# Nanobody mutations at a helical site on Fumarase D

The site on Fumarase D from Serratia posed a mixed chemical problem. Its largely helical surface set acidic side chains beside nonpolar ones, so a binder had to cover hydrophobic groups without stranding charges away from water or a partner.

Target sequence, possibly a single domain: MYKKPFEFDEAICQAIGRGVCEIVKVGDEISVFSLLEAIESFIERRALSESEVAAADDALDLITGLVRRQC

Starting nanobody sequence: QVQLVESGGGLVQAGGSLRLSCAASGSISRINVMGWYRQAPGKQRELVAAIINRRRPVYADSVKGRFTISRDNAKNTVYLQMNSLKPGDTAVYYCNLFSISRSGAGEYWGQGTQVTVSS

The two are predicted to dock like this:
Amino acid sequence: MYKKPFEFDEAICQAIGRGVCEIVKVGDEISVFSLLEAIESFIERRALSESEVAAADDALDLITGLVRRQC
Amino acid sequence: QVQLVESGGGLVQAGGSLRLSCAASGSISRINVMGWYRQAPGKQRELVAAIINRRRPVYADSVKGRFTISRDNAKNTVYLQMNSLKPGDTAVYYCNLFSISRSGAGEYWGQGTQVTVSS
Repeated sequence: MYKKPFEFDEAICQAIGRGVCEIVKVGDEISVFSLLEAIESFIERRALSESEVAAADDALDLITGLVRRQC
Repeated sequence: QVQLVESGGGLVQAGGSLRLSCAASGSISRINVMGWYRQAPGKQRELVAAIINRRRPVYADSVKGRFTISRDNAKNTVYLQMNSLKPGDTAVYYCNLFSISRSGAGEYWGQGTQVTVSS
């Protein structure tokens, strides 16, 4: 059976994009660390839906795992 | 640097329980994964359970429903409750921490604790 390549789904990409926008807004350098911190920070905000939190958690898991595999 | 101190291993009869602890000390980024791996003689080290981003647990299929990972974030300590132990769970269990900080990624291992499950 053919294995699918690793892919980002739409909700995960949206969480990542939101993280990048937050970094740019505050004038920080875009890096793996600043992205992970930005995503973690907007999970902490009030008024996120459960699905938005889940997607942000998935993005954190995905990015952390990719960094770990490259180490 | 980060140091990991494991405790709680030992000898137990099949069907029994053990609780492992691992305390992390040093400079630890809040972006981290802590967990447990195990290695039986002649086998590759395998993931048992981990806490991702200080709150989200994951488990190997072979331990789901029997093992529970938990974490005290204030103490940077992770626990593995192992119930319904089987002889196949016999291995050296290693605590692991992977962190990402502004200065880069780091990976840290404990020295391991032996778990032996007798029939």

Numbering runs sequentially along each chain and follows no antibody scheme. All structures and binding changes came from a computational model, and none was measured. Each candidate was built from and compared with the working design, the best found up to that point.

## 1. R56D, F98A and S101L

Binder Arg56, in CDR2, formed a salt bridge with target Asp58. In CDR3, Phe98 lay against target Thr64, Val67, Arg68 and Cys71, while Ser101 grazed target Phe33. The candidate was a far poorer predicted binder and could not be placed reliably. Reversing a paired charge and removing an aromatic ring were both plausible causes.

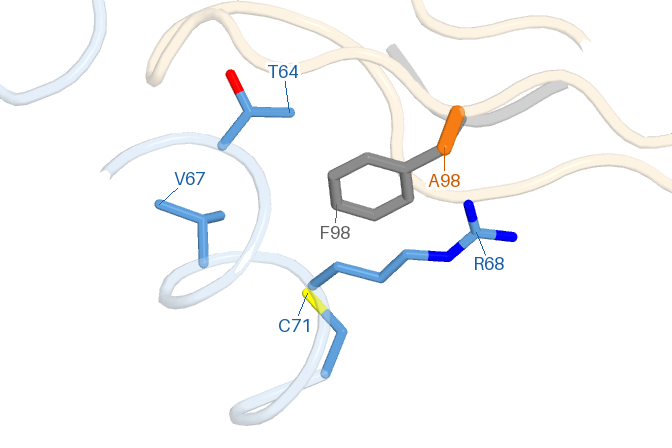
F98A is overlaid on the earlier pose beside target Thr64, Val67, Arg68 and Cys71, with the old side chain gray, the new one orange and target residues blue. Throughout, dashed lines are the polar contacts of just the one model drawn; the discussion ignores those that don't recur across predictions.

## 2. P57L and I100M

Binder Pro57, in CDR2, had no consistent contact, whereas Ile100 in CDR3 rested on target Phe33, Leu36, Thr64 and Val67. The modelled interaction got weaker. Methionine lost target Phe33, and contacts shifted around binder Arg30, Ile31 and Asn53. Its flexible, unbranched chain may have fitted differently, but neither mutation was isolated.

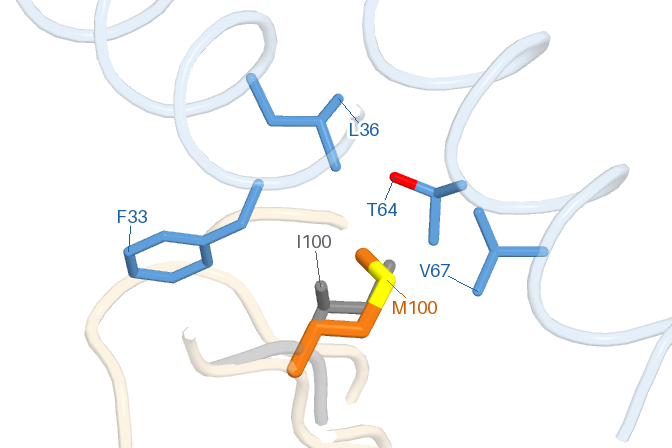
I100M is shown with target Phe33, Leu36, Thr64 and Val67.

## 3. V33N, I100M and E107D

Alongside I100M, this candidate changed Val33 in CDR1, which brushed target Thr64 and Arg68, and Glu107 in CDR3, which paired with that arginine. It came out far behind in the prediction, with no dependable structure. The shorter aspartate may have struggled to maintain the salt bridge.

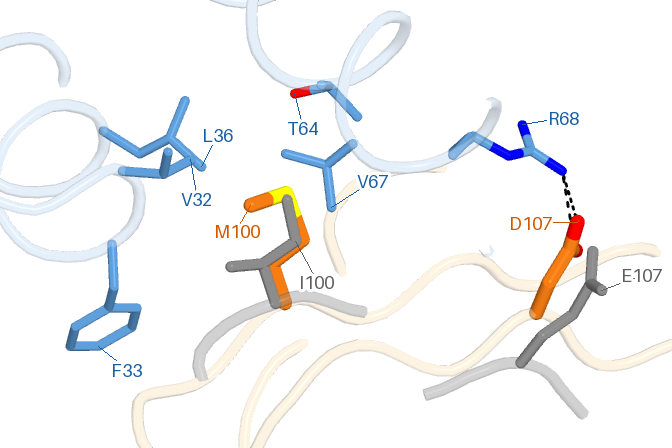
I100M and E107D appear with target Leu36, Thr64, Val67 and Arg68.

## 4. N96V, F98D and S101R

In CDR3, Asn96 hydrogen-bonded to target Arg68, Phe98 covered the surrounding patch, and Ser101 skimmed target Phe33. Their replacement was predicted to be severely damaging. The geometry was uncertain, but valine lacks a hydrogen-bonding side chain, and aspartate probably suited the ring's partly nonpolar setting poorly.

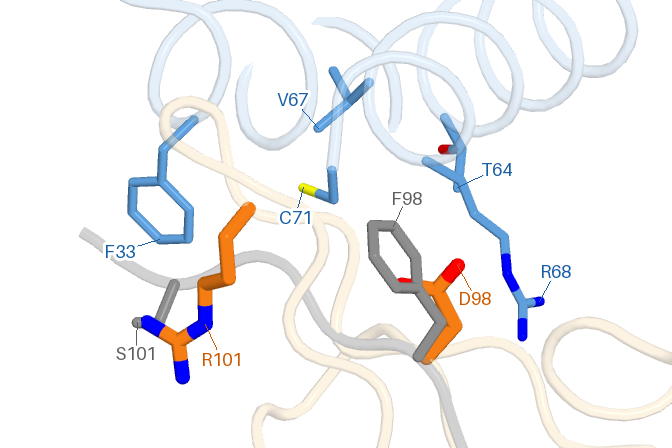
F98D and S101R are overlaid on the earlier pose with target Phe33, Thr64, Val67, Arg68 and Cys71.

## 5. I100M and A105S

Binder Ile100 sat on the patch around target Leu36, and Ala105 in CDR3 lightly touched target Val67 and Cys71. The mutations gave a poorer predicted binder. Serine kept the marginal contacts, while methionine again lost target Phe33. Binder Asn53 also stopped packing against target Leu60, and binder Arg55 lost its salt bridge to target Glu40, suggesting a cost spread across the interface.

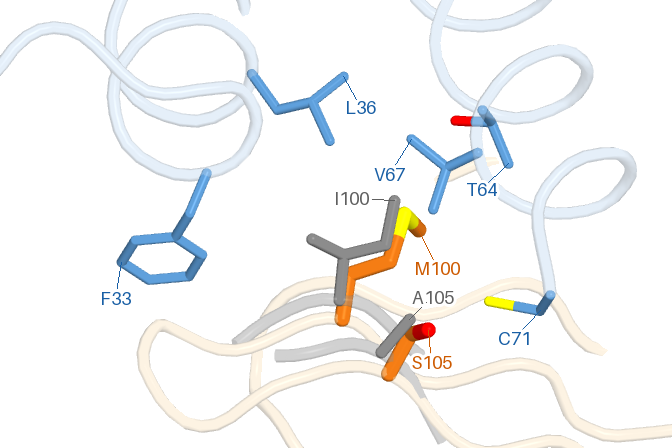
I100M and A105S are drawn with target Phe33, Leu36, Thr64, Val67 and Cys71.

## 6. I52H and P57L

In CDR2, Ile52 leaned against target Asp61, and Pro57 lacked a steady partner. This candidate came out ahead in the prediction and became the working design, carrying both mutations forward. Histidine kept the packing and added a hydrogen bond to the aspartate, while leucine made no stable contact. A polar partner for the carboxylate could explain the gain, although I52H was not tested alone.

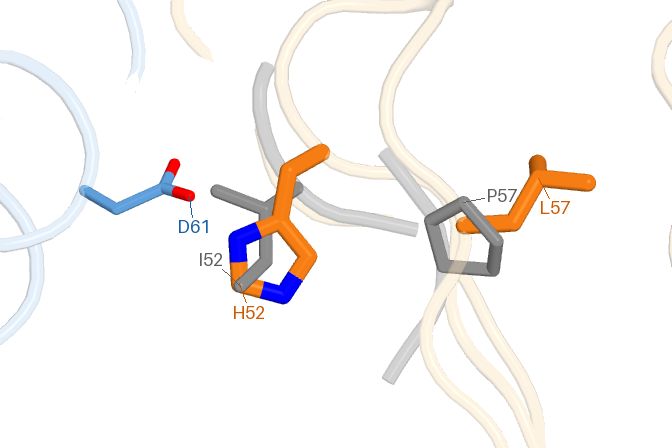
I52H and P57L are shown with target Asp61.

## 7. S29G and I100M

Ser29 in CDR1 grazed target Phe33, and binder Ile100 now contacted target Leu36, Thr64 and Val67. Changing both weakened the modelled interaction. Glycine had no persistent contact, and methionine exchanged target Thr64 for Phe33. Added flexibility in either loop may have contributed.

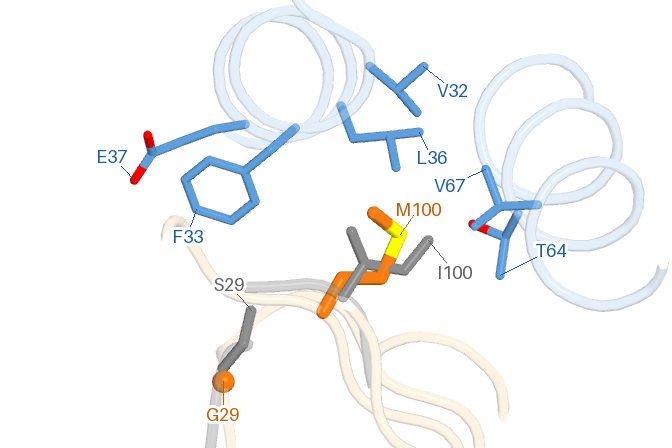
I100M and S29G appear with target Phe33, Leu36, Thr64 and Val67.

## 8. S29G, I100M and A105S

The same pair was joined by a mutation of binder Ala105, at the fringe of target Val67 and Cys71. The combination was predicted to be damaging. Methionine retained only target Leu36 and Val67, glycine had no steady partner, and serine stayed peripheral, apparently offering nothing to offset the lost packing.

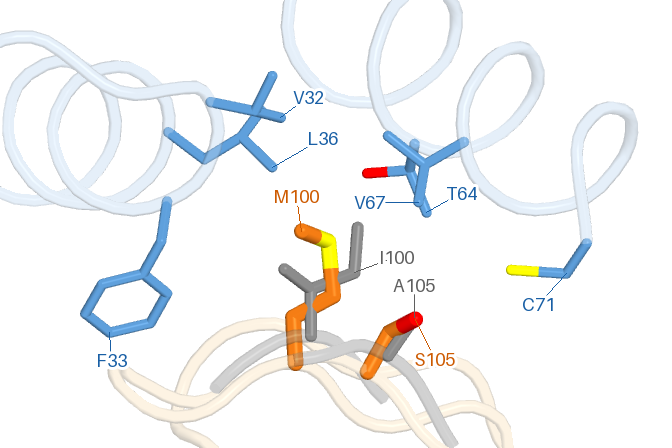
I100M and A105S are shown among target Leu36, Thr64, Val67 and Cys71.

## 9. Y59F and F98N

Tyr59 in CDR2 had no regular contact, while binder Phe98 still covered target Thr64, Val67, Arg68 and Cys71. The modelled interaction became much weaker, and no reliable arrangement emerged. Exchanging a broad ring for a small amide at position 98 seemed the likelier cause.

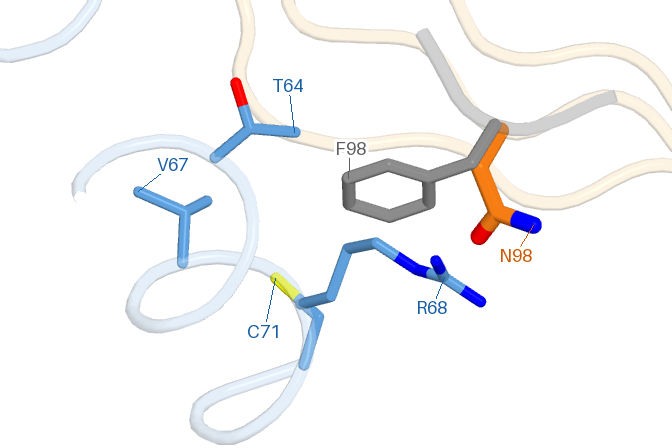
F98N is drawn with target Thr64, Val67, Arg68 and Cys71.

## 10. Y59Q and I100F

Binder Tyr59, without a steady partner, was mutated together with Ile100, which met target Leu36, Thr64 and Val67. The result was a much poorer predicted binder whose placement was uncertain. A rigid ring may have fitted position 100 badly, or losing the tyrosine may have unsettled the nanobody itself.

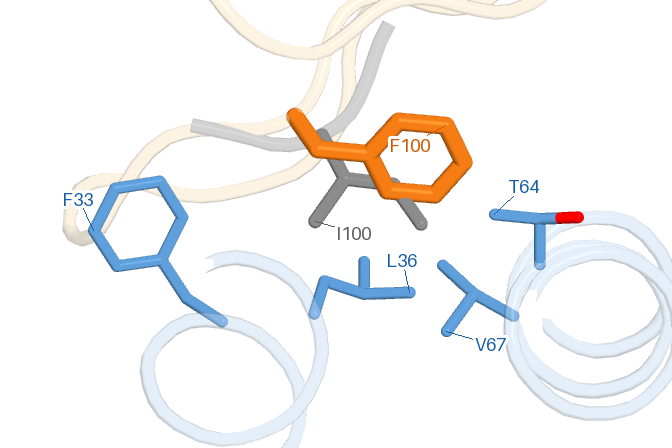
I100F appears with target Phe33, Leu36, Thr64 and Val67.

## 11. I31R, N53R and L57W

Ile31 in CDR1 lay against target Leu36 and Glu40. Binder Asn53 only brushed target Glu40, Leu60 and Asp61, and binder Leu57 had no consistent contact. The prediction put this candidate far behind, without a trustworthy structure. The larger side chains may have caused crowding that outweighed any attraction between arginine and the acidic surface.

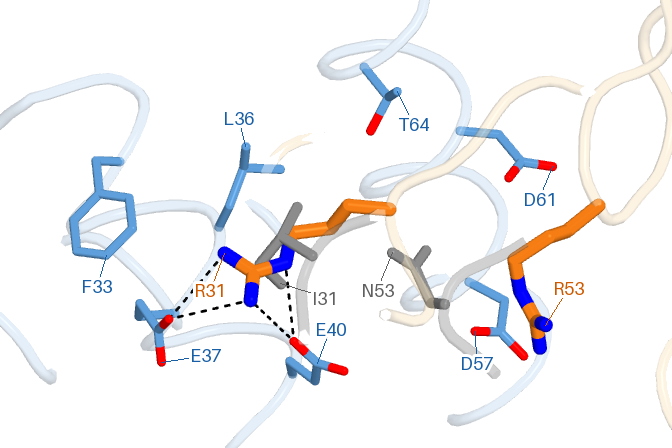
I31R and N53R are shown with target Leu36, Glu37, Glu40, Asp57 and Asp61.

## 12. R30N, I31A and S101N

Arg30 in CDR1 touched target Glu40 and formed a salt bridge with target Glu44. Binder Ile31 met target Leu36 and Glu40, and binder Ser101 skimmed target Phe33. The candidate came out behind in the prediction. Binder Asn30 merely grazed target Glu40, alanine kept only target Leu36, and position 101 remained marginal. Lost charge pairing and reduced packing were the likely costs.

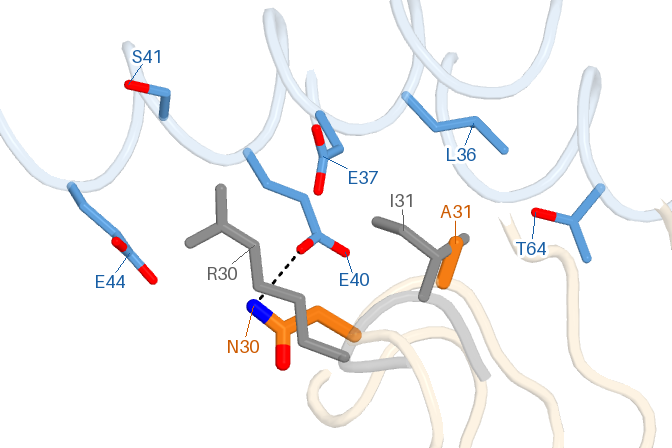
I31A and R30N appear with target Leu36, Glu37, Glu40 and Glu44.

## 13. F98L and I100W

Binder Phe98 and Ile100 shared target Thor64 and Val67, with the ring also reaching target Arg68 and Cys71 and the isoleucine target Leu36. Mutating both was predicted to be highly damaging. Tryptophan kept the isoleucine's contacts and added target Val32, but leucine made only glancing contact with target Thr64 and Arg68. Hydrophobicity alone therefore seemed insufficient at position 98, although tryptophan's bulk may also have hurt.

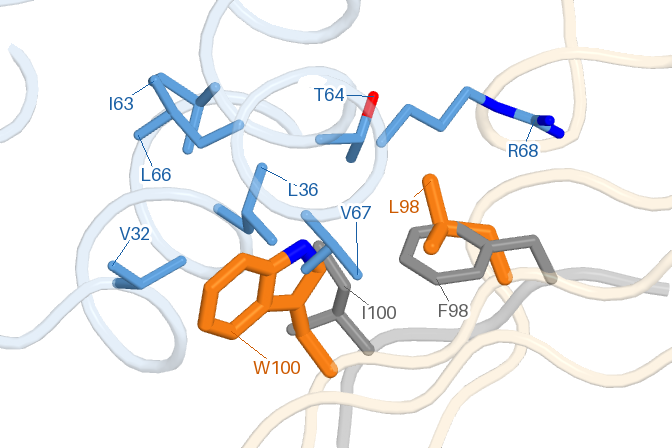
I100W and F98L are drawn with target Val32, Leu36, Thr64, Val67 and Arg68.

## 14. N32Y, H52I and I100M

Asn32 in CDR1 had no stable contact, binder His52 hydrogen-bonded to target Asp61, and binder Ile100 rested on target Leu36, Thr64 and Val67. The candidate was a better predicted binder and became the working design.

Tyrosine packed against target Leu36, which methionine also contacted along with target Val67. The restored isoleucine touched target Asp61 without a hydrogen bond. Binder Asn53 gained hydrogen bonds to that aspartate and the backbone of target Leu60, and binder Val33 settled against target Arg68. Meanwhile, binder Arg30 lost its salt bridge to target Glu44, and binder Ile31 its packing against target Leu36.

Only N32Y separated this sequence from candidate 2, yet this one was predicted to surpass the start and that one to trail it. The tyrosine thus made the difference in this background, plausibly by covering nonpolar surface.

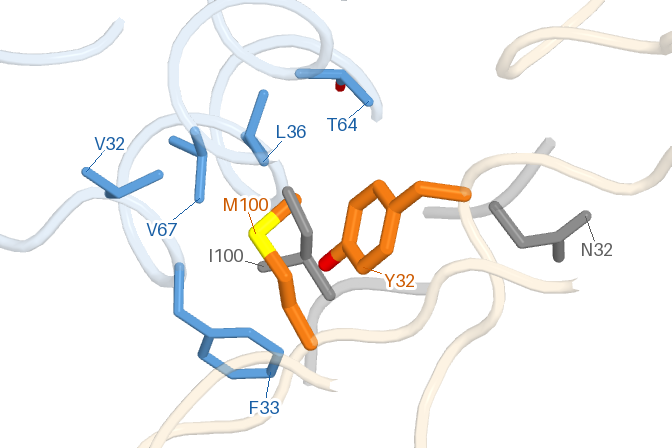
I100M and N32Y are shown with target Val32, Phe33, Leu36, Thr64 and Val67.

## 15. R30N and R54Y

Binder Arg30 now formed salt bridges with target Glu37 and Glu40. Binder Arg54 paired with target Asp57 and also lay along target Ile43 and Leu60. With both replaced, the modelled interaction got far weaker. Asparagine instead touched target Phe33 and tyrosine target Glu40. Binder Ile52 lost its packing against target Asp61, and binder Arg55 its salt bridge to target Glu50. Removing positive charge opposite an acidic surface was the probable cause.

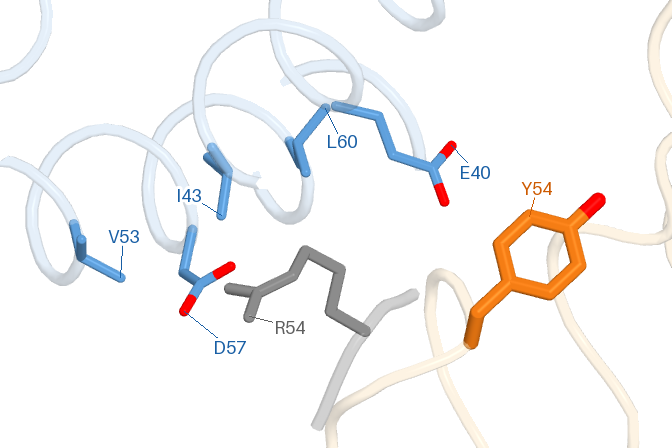
R54Y appears with target Glu40, Ile43, Val53, Asp57 and Leu60.

## 16. N96S and F98Y

Binder Asn96 still hydrogen-bonded to target Arg68, and binder Phe98 covered target Thr64, Val67, Arg68 and Cys71. This candidate fell far behind in the prediction and could not be positioned with confidence. Serine may have been too short for the hydrogen bond, or the tyrosine hydroxyl poorly accommodated.

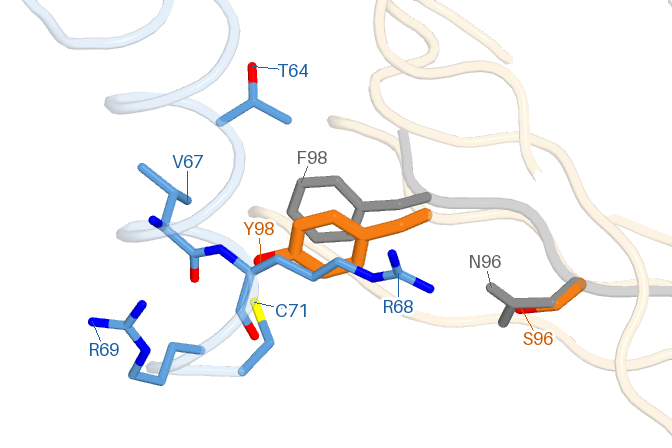
F98Y and N96S are overlaid on the earlier pose with target Thr64, Val67, Arg68 and Cys71.

## What the predictions favored

Candidate 14 was the best predicted binder, differing from the start by N32Y, P57L and I100M. Its interface was modelled with moderate confidence.

Final sequence: QVQLVESGGGLVQAGGSLRLSCAASGSISRIYVMGWYRQAPGKQRELVAAIINRRRLVYADSVKGRFTISRDNAKNTVYLQMNSLKPGDTAVYYCNLFSMSRSGAGEYWGQGTQVTVSS

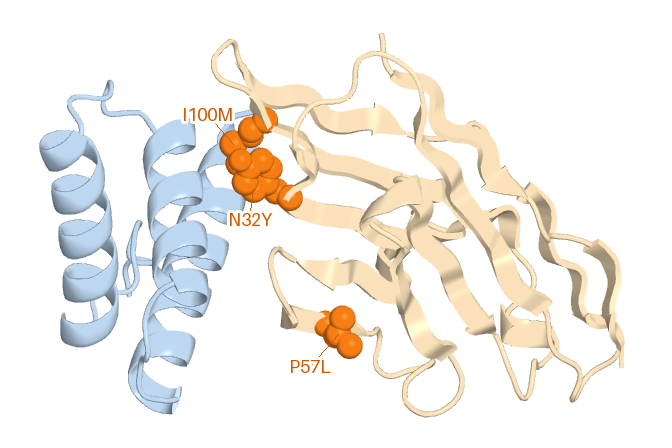
The final complex shows the target in pale blue and the binder in pale orange, with side chains that differ from the start as orange spheres.

The predictions favored arginines at binder positions 30, 54, 55 and 56, facing the target's acidic residues, with Asn53 supplying hydrogen bonds. Binder Phe98 covered the patch around target Val67 and Arg68, while binder Asn96 and Glu107 gave that arginine polar partners. Target Leu36 was well served by tyrosine at binder position 32 and an aliphatic side chain at 100, although methionine came out ahead only alongside that tyrosine. Binder position 52 accommodated isoleucine or histidine against target Asp61.

The changes to avoid, all inferred from combined mutations, were replacing binder Phe98, removing paired arginines, altering the partners of target Arg68, placing an aromatic ring at binder position 100, and adding arginines at 31 and 53.